This site on the abasic site processing protein from Ruminococcus poses a mixed chemical problem. Its strands and loops set aromatic and aliphatic side chains among both positive and negative charges, so a binder must cover greasy surface without stranding charged groups. The structures and binding effects described here are all computed, not measured.

Target sequence: MTDSWYRRRCVIPASWYYEWGYPVYDDDSRSITEHRNTKKVKFAIQTEGSDITYIAGLYRYEEHDGMQVPMFSVLTREAAGTVKDIHDRMPVILDKDNILEWIRPNGDPSAIVEKALSNMVFERAVDYPRFPPETITA

Starting antibody Fv: VH: QVQLVQSGAEVKKPGSSVKVSCKASGYTFTDYSIHWVRQAPGQGLEWIGYIDPGDGYIEYNQNFKDKATITADESTNTAYMELSSLRSEDTAFYFCARNSPDSSYWGQGTTVTVSS VL: DIQLTQSPSSLSASVGDRVTMSCKSSQSILFRPDKKNYLAWYQQKPGKAPKLLIYWVSSLASGVPSRFSGSGSGTDFTLTISSLQPEDIATYYCHQSKYLSTFGGGTKLEIK

The predicted pose of the binder on its target:
Amino acid sequence: MTDSWYRRRCVIPASWYYEWGYPVYDDDSRSITEHRNTKKVKFAIQTEGSDITYIAGLYRYEEHDGMQVPMFSVLTREAAGTVKDIHDRMPVILDKDNILEWIRPNGDPSAIVEKALSNMVFERAVDYPRFPPETITA
Amino acid sequence: QVQLVQSGAEVKKPGSSVKVSCKASGYTFTDYSIHWVRQAPGQGLEWIGYIDPGDGYIEYNQNFKDKATITADESTNTAYMELSSLRSEDTAFYFCARNSPDSSYWGQGTTVTVSS
Amino acid sequence: DIQLTQSPSSLSASVGDRVTMSCKSSQSILFRPDKKNYLAWYQQKPGKAPKLLIYWVSSLASGVPSRFSGSGSGTDFTLTISSLQPEDIATYYCHQSKYLSTFGGGTKLEIK
Repeated sequence: MTDSWYRRRCVIPASWYYEWGYPVYDDDSRSITEHRNTKKVKFAIQTEGSDITYIAGLYRYEEHDGMQVPMFSVLTREAAGTVKDIHDRMPVILDKDNILEWIRPNGDPSAIVEKALSNMVFERAVDYPRFPPETITA
Repeated sequence: QVQLVQSGAEVKKPGSSVKVSCKASGYTFTDYSIHWVRQAPGQGLEWIGYIDPGDGYIEYNQNFKDKATITADESTNTAYMELSSLRSEDTAFYFCARNSPDSSYWGQGTTVTVSS
Repeated sequence: DIQLTQSPSSLSASVGDRVTMSCKSSQSILFRPDKKNYLAWYQQKPGKAPKLLIYWVSSLASGVPSRFSGSGSGTDFTLTISSLQPEDIATYYCHQSKYLSTFGGGTKLEIK
């Protein structure tokens, strides 16, 4: 376990995040794209029932030009739920109610990661893949 | 300041190929997709496909999968569209465009004429 | 594919008239993560590239006169010109960019 795991946890709020995967059936679709004959496409992925997706991260300070700059990384896990149909990894997604415990210095990070959300909805990205600027590519 | 400048008009024989260029300036080329659109004489707009130069992702209109090949060259800030096996039905104006949700910049158009 | 059907295909009106035209989508163009319908309107004058007028159904693009407005919901969308001007002679296209960009067939607007 890194020092950041024990001491410097953060939350990255996003409107959604992106992941590359093959087109698959959803529960309401009768069409299929044969993924062996197609390339991966970009999906926008969001916490079910929420306008904000809370992504768990770790941060540390690095010196750049004599200043301390915070640098972060996204915590990832094995994909769960419908996300595993499009990719094998996903960010650790936090419930809003677990954010304070996640960032609290003396919190139990393992307990919070075990409560990570897996109820995600996804949709193929719109034709403007770098918009909006606050999205995250996992 | 954003400007898309396309290559000049082309006259081609049936069965040949043509490659149209679209040189972008005034913005970071890899931040935006380049779309290709055609318009046959007296007809409406028909989307051909796009390329995201940042990651190389390409999508095609199904009707153009076997007709068009879209590429980009980051070193020259230029997108290309090649049309193969030209037929008289491919006679049209061809536009490139840089689109975002709230803005759209278009090249001046390139006439491709296919005749024997 | 998402098909867009515009009506009427052509339309003639007098300067000062209120003009409306319709665009119907074969399926939803709502992008659920941002809750926006990715429906745009373009104006094209003869010999020119298309010009963006309206995006996200009702948002006015920069530099576009306020006599242009858009509305709609679901799969039914409308472009309105509140007081037609002589320079509005053009063909108008709706456009969706939710998935695999498509254009409507156009509405050609002429002045009587």

Binder residues are marked HC (heavy chain) or LC (light chain), numbered sequentially along each chain; unmarked residues belong to the target. Initially, the LC loops meet Trp16, Asp51 and the stretch from Glu123 to Tyr128, while the HC loops reach Trp20, Lys39, Arg124 and Asp127 through Phe131. Each variant is made from, and compared with, the running best.

## Variant 1

What follows from HC p.Ile58Trp with LC p.Ser97Asp?

Prediction: The variant ranks lower and is dropped. HC Ile58 hydrogen-bonds to Lys39 through its backbone, while LC Ser97 makes a backbone-to-backbone bond with Asp127 and lies against Tyr128. The variant cannot be placed reliably. A carboxylate near Asp127 may be repelled, but the tryptophan could also be responsible.

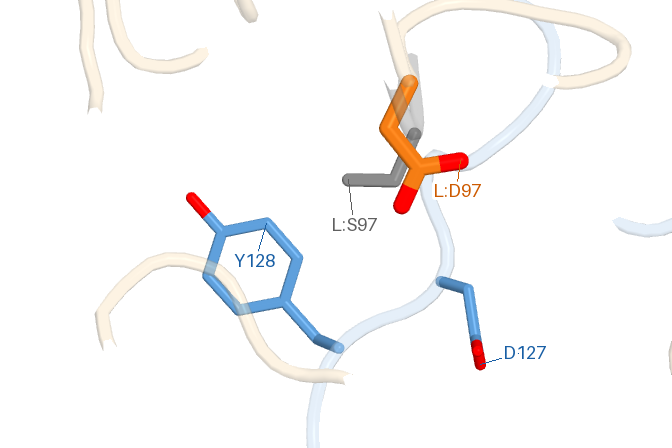
LC p.Ser97Asp beside Asp127 and Tyr128, with the old side chain gray, the new one orange and target residues blue. Each close-up shows one of several predicted models, with close polar atoms joined by dashes; some don't hold up in repeat predictions, and the text doesn't count them.

## Variant 2

How do HC p.Ser33Gln and HC p.Tyr50Trp fare together?

Prediction: They underperform in silico, so the starting design stays. HC Ser33 only grazes Pro129, and HC Tyr50 rests on Asp127. Enlarging both might crowd this target loop, though without a dependable pose that is conjecture.

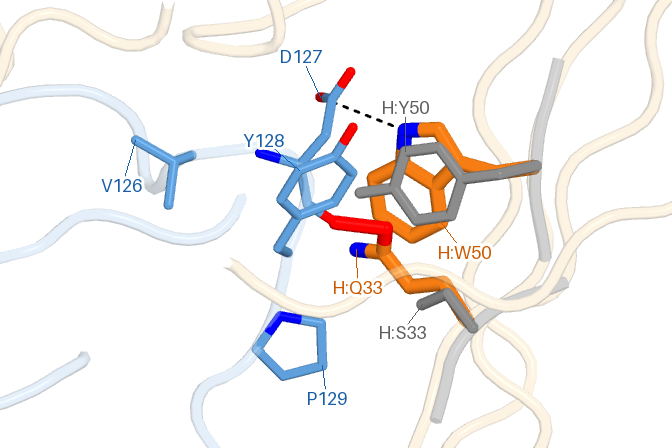
HC p.Ser33Gln and HC p.Tyr50Trp near target residues Val126 through Pro129.

## Variant 3

What is the effect of HC p.Gly54Asp with LC p.Tyr99Leu?

Prediction: The pair is predicted to boost binding and becomes the running best. In CDR-H2, HC Gly54 hardly reaches Arg130, whereas aspartate lies against it and forms a salt bridge. In CDR-L3, leucine gives up the tyrosine's hydrogen bond to Arg124 but still packs there, plausibly suiting arginine's hydrocarbon stem.

The pose also shifts. HC Asp31 replaces HC Thr30 in bonding to Arg130, HC Tyr32 replaces HC Asp52 against Pro129, and HC Asn99 leaves Tyr128. Neither substitution can claim the gain alone.

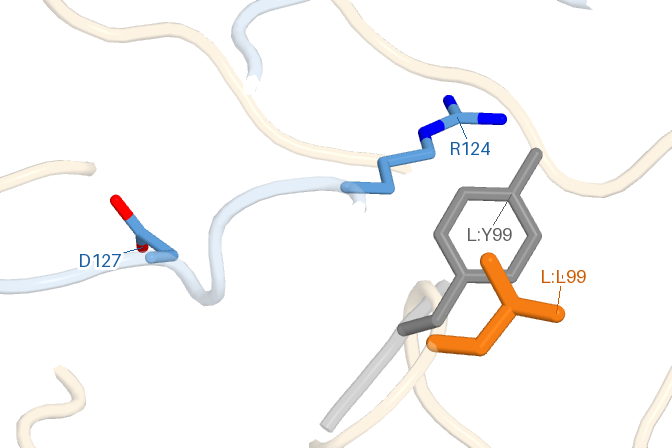
LC p.Tyr99Leu with Arg124 and Asp127.

## Variant 4

Where does HC p.Ile58Ser with LC p.Leu99Met rank?

Prediction: It ranks lower and is set aside. HC Ser58 keeps the backbone bond to Lys39, and LC Met99 still contacts Arg124. The losses lie elsewhere: HC Asp31 releases Arg130 and HC Tyr32 leaves Pro129. This suggests an indirect effect on how CDR-H1 sits.

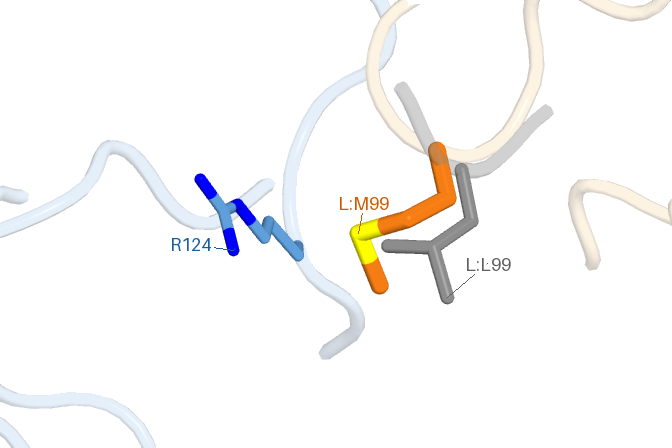
LC p.Leu99Met next to Arg124.

## Variant 5

What happens with HC p.Thr30Arg and LC p.Phe31Arg?

Prediction: Binding is predicted to diminish sharply, and both are discarded. HC Thr30 merely brushes Arg130, but LC Phe31 nestles among Trp16, Ala44, Glu123, Ala125 and Val126. No trustworthy pose emerges. Replacing that ring with a charge in largely nonpolar surroundings is the likelier cause, although HC Arg30 might also repel Arg130.

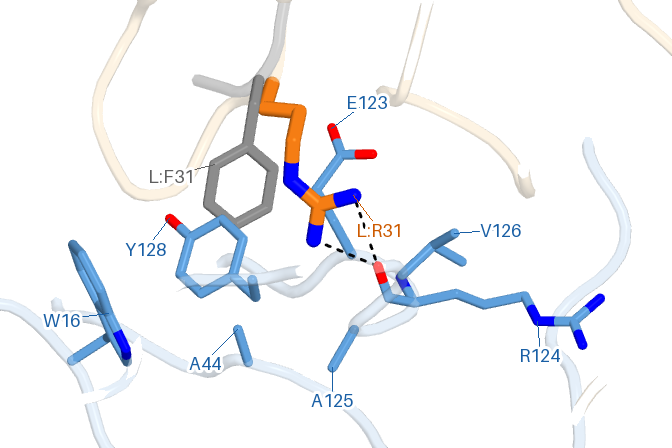
LC p.Phe31Arg among target residues including Trp16, Ala44, Glu123 and Val126.

## Variant 6

What does HC p.Thr30Trp do alone?

Prediction: It is predicted to be harmless but no help, and the running best stands. Like threonine, tryptophan scarcely meets Arg130, so its ring finds little to cover. HC Asp31 loses its backbone bond to Arg130 at no evident cost.

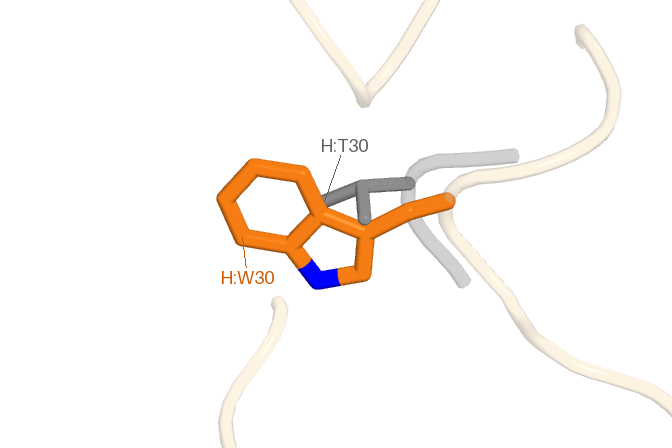
HC p.Thr30Trp, with no target residue near enough to draw.

## Variant 7

How does HC p.Asp54Gly with LC p.Asp34Asn compare?

Prediction: It ranks about level and is not adopted. HC Gly54 forfeits the Arg130 salt bridge, while LC Asn34 stays against Trp16 but loses aspartate's hydrogen bond to Tyr128. Neighbors may compensate: HC Asp55 now pairs with Arg130, and the HC Thr30 backbone bonds to it again. Arg130 seems able to use alternative acidic partners.

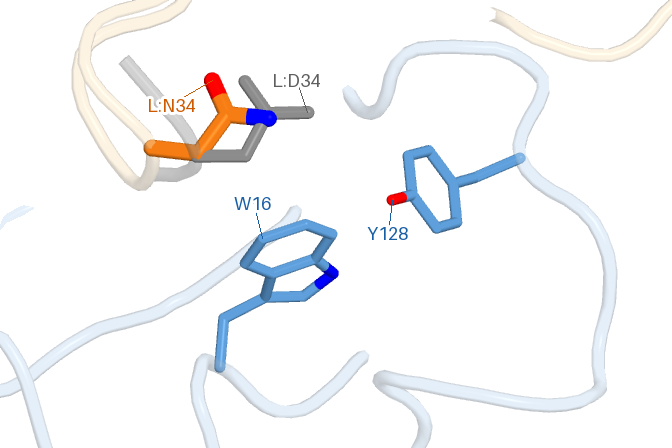
LC p.Asp34Asn with Trp16 and Tyr128.

## Variant 8

What comes of HC p.Pro101Met with LC p.Lys35Leu?

Prediction: The combination underperforms badly in silico and is dropped. HC Pro101, in CDR-H3, sits against Pro129, and LC Lys35 forms a salt bridge with Asp51. Methionine may loosen the loop, and leucine cannot pair with a carboxylate. With the pose uncertain, the blame cannot be divided.

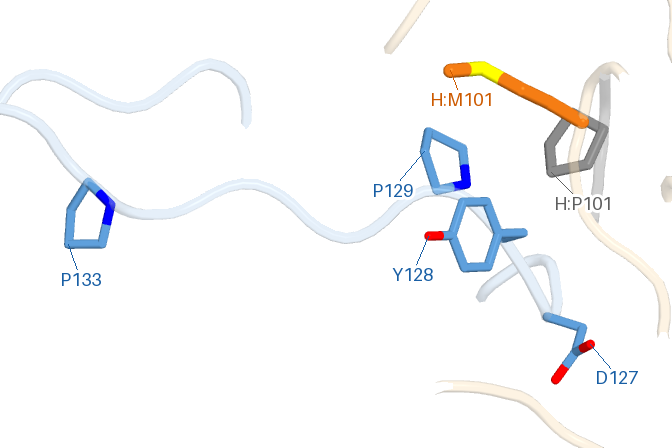
HC p.Pro101Met near Asp127, Tyr128, Pro129 and Pro133.

## Variant 9

How does the design respond to HC p.Tyr32Asn and LC p.Tyr38Glu?

Prediction: It ranks far lower, leaving the running best in place. HC Tyr32 covers Pro129, while LC Tyr38 contacts Val126 and Tyr128 and hydrogen-bonds to the latter. The variant has no reliable pose. Smaller, more polar side chains probably cannot replace the broad faces these rings offer.

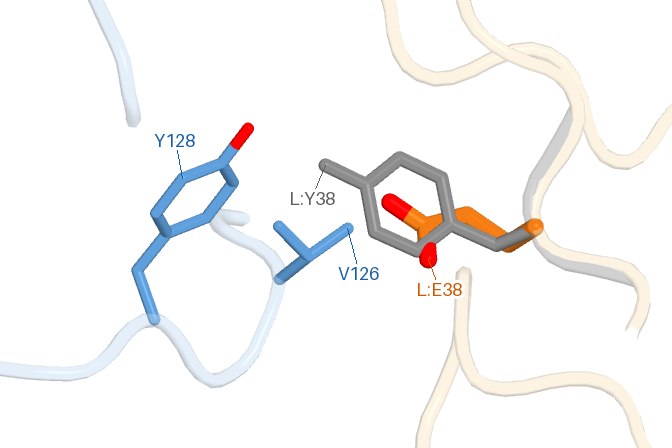
LC p.Tyr38Glu by Val126 and Tyr128, with the variant overlaid on the earlier design's pose.

## Variant 10

What results from HC p.Thr30Trp with LC p.Tyr38Trp?

Prediction: This pair outperforms the running best in silico and replaces it. HC Trp30 makes no lasting target contact. LC Trp38 keeps the packing against Val126 and Tyr128 without tyrosine's hydrogen bond. LC Trp56 also meets Tyr128, while HC Asp52 loses its salt bridge to Arg130.

Since HC p.Thr30Trp alone is neutral, LC Trp38 probably supplies the gain. Aromatic surface appears more valuable here than a hydroxyl.

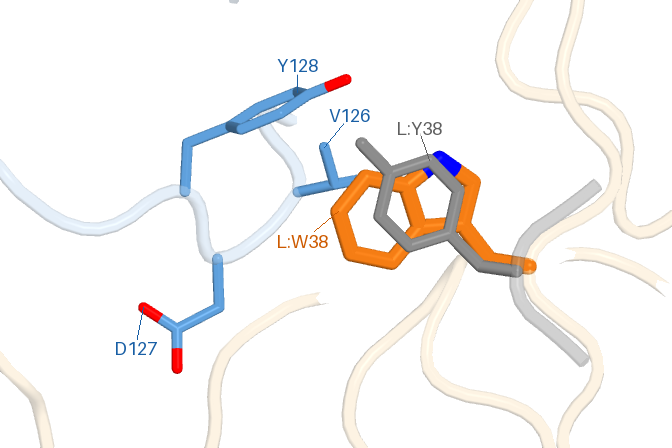
LC p.Tyr38Trp against Val126, Asp127 and Tyr128.

## Variant 11

What do HC p.Pro101Asp and LC p.Arg32Leu bring?

Prediction: They are predicted to be very harmful and are not kept. HC Pro101 now touches Tyr128, Pro129 and Ile136, an unpromising environment for a carboxylate. LC Arg32 holds Glu123 through packing, a backbone hydrogen bond and a salt bridge that leucine cannot form. Either substitution could explain why no convincing pose is found.

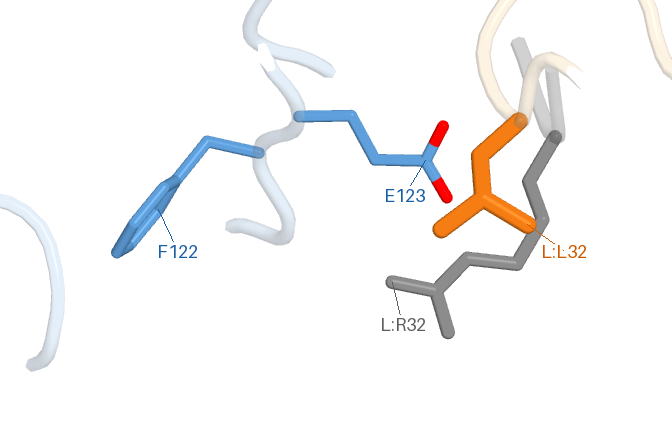
LC p.Arg32Leu near Phe122 and Glu123, with the variant superimposed on the earlier design's pose.

## Variant 12

Where do HC p.Tyr32Asn and HC p.Glu59Phe leave the design?

Prediction: It ranks much lower, and the running best is unchanged. The substitutions remove the ring lying on Pro129 and the carboxylate paired with Arg124, and the placement becomes uncertain. HC p.Tyr32Asn also features in variant 9, which makes it suspect, but neither variant isolates it.

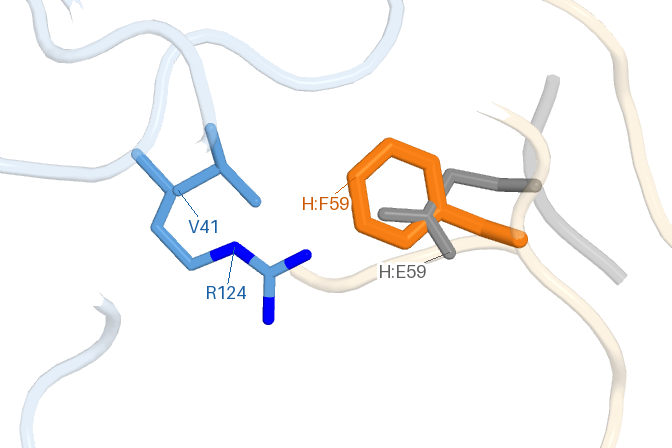
HC p.Glu59Phe with Val41 and Arg124.

## Variant 13

What is the effect of HC p.Ser33Pro?

Prediction: It is predicted to diminish binding and is discarded. In the running best, HC Ser33 hydrogen-bonds to Asp127. Proline has no donor and hardly contacts that residue, and it may also strain CDR-H1. A new hydrogen bond from HC Tyr57 to Arg124 evidently does not compensate.

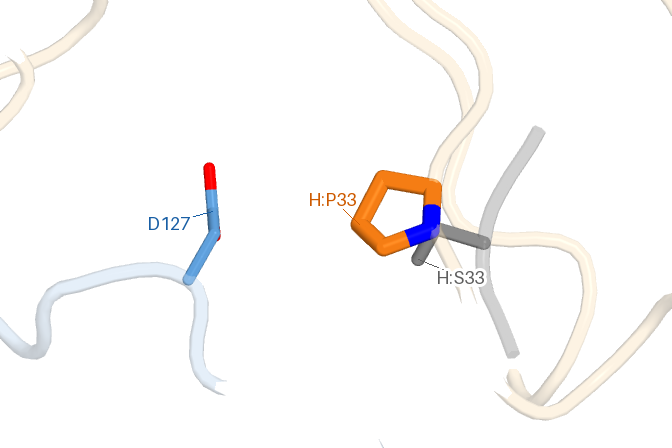
HC p.Ser33Pro beside Asp127.

## Variant 14

How does HC p.Ser33Tyr fare?

Prediction: The ranking barely moves, so serine stays. Tyrosine also loses the hydrogen bond, but it packs against Asp127, as LC Trp38 now does. Packing may therefore stand in for the bond, suggesting that proline's penalty comes from offering neither, or from its constrained backbone.

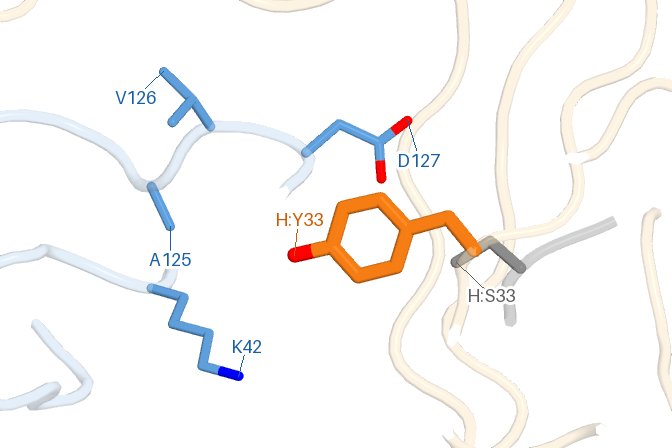
HC p.Ser33Tyr with Lys42, Ala125, Val126 and Asp127.

## Variant 15

What follows from LC p.Pro33Leu?

Prediction: It is predicted to be helpful and becomes the running best. In CDR-L1, LC Pro33 touches Trp16 and Gln46. Leucine keeps both, extends to Ala44, Ile45 and Val121, and bonds to Gln46 through its backbone, while LC Phe31 slips off Ala125. The branched side chain appears to fill a hydrophobic patch that proline leaves partly uncovered.

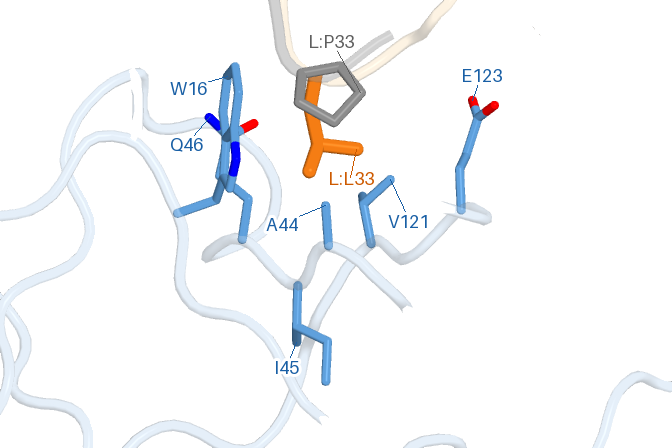
LC p.Pro33Leu among Trp16, Ala44, Ile45, Gln46, Val121 and Glu123.

## What the site asks for

The best design overall is variant 15, carrying HC p.Thr30Trp, HC p.Gly54Asp, LC p.Pro33Leu, LC p.Tyr38Trp and LC p.Tyr99Leu. It ranks far higher than the start, with a confidently modelled interface.

Final sequence: VH: QVQLVQSGAEVKKPGSSVKVSCKASGYTFWDYSIHWVRQAPGQGLEWIGYIDPDDGYIEYNQNFKDKATITADESTNTAYMELSSLRSEDTAFYFCARNSPDSSYWGQGTTVTVSS VL: DIQLTQSPSSLSASVGDRVTMSCKSSQSILFRLDKKNWLAWYQQKPGKAPKLLIYWVSSLASGVPSRFSGSGSGTDFTLTISSLQPEDIATYYCHQSKLLSTFGGGTKLEIK

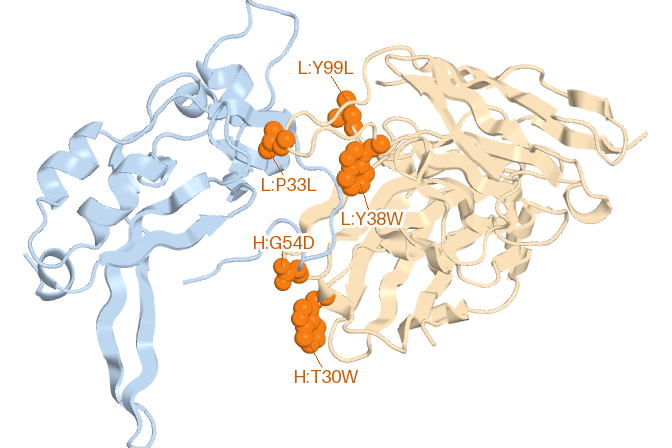
The whole final complex, with the target pale blue, the binder pale orange and side chains that differ from the start as orange spheres.

The predictions favor nonpolar cover from CDR-L1: LC Phe31 and LC Leu33 around Trp16 and Ala44, and LC Trp38 on Val126 and Tyr128. They also favor keeping HC Tyr32 and HC Pro101 against Pro129, with LC Leu99 along Arg124.

Around this packing, the favored designs match charges: LC Arg32 and LC Lys98 with Glu123, LC Lys35 with Asp51, HC Glu59 with Arg124, and an aspartate such as HC Asp54 with Arg130. HC position 33 accepts serine or tyrosine beside Asp127, while tryptophan at HC position 30 adds nothing alone.

The predictions disfavor proline at HC position 33. They also argue against putting charged or small polar residues in place of the packing rings, and against hydrophobic replacements for the partners of Asp51, Glu123 and Arg124, although those warnings rest on paired substitutions.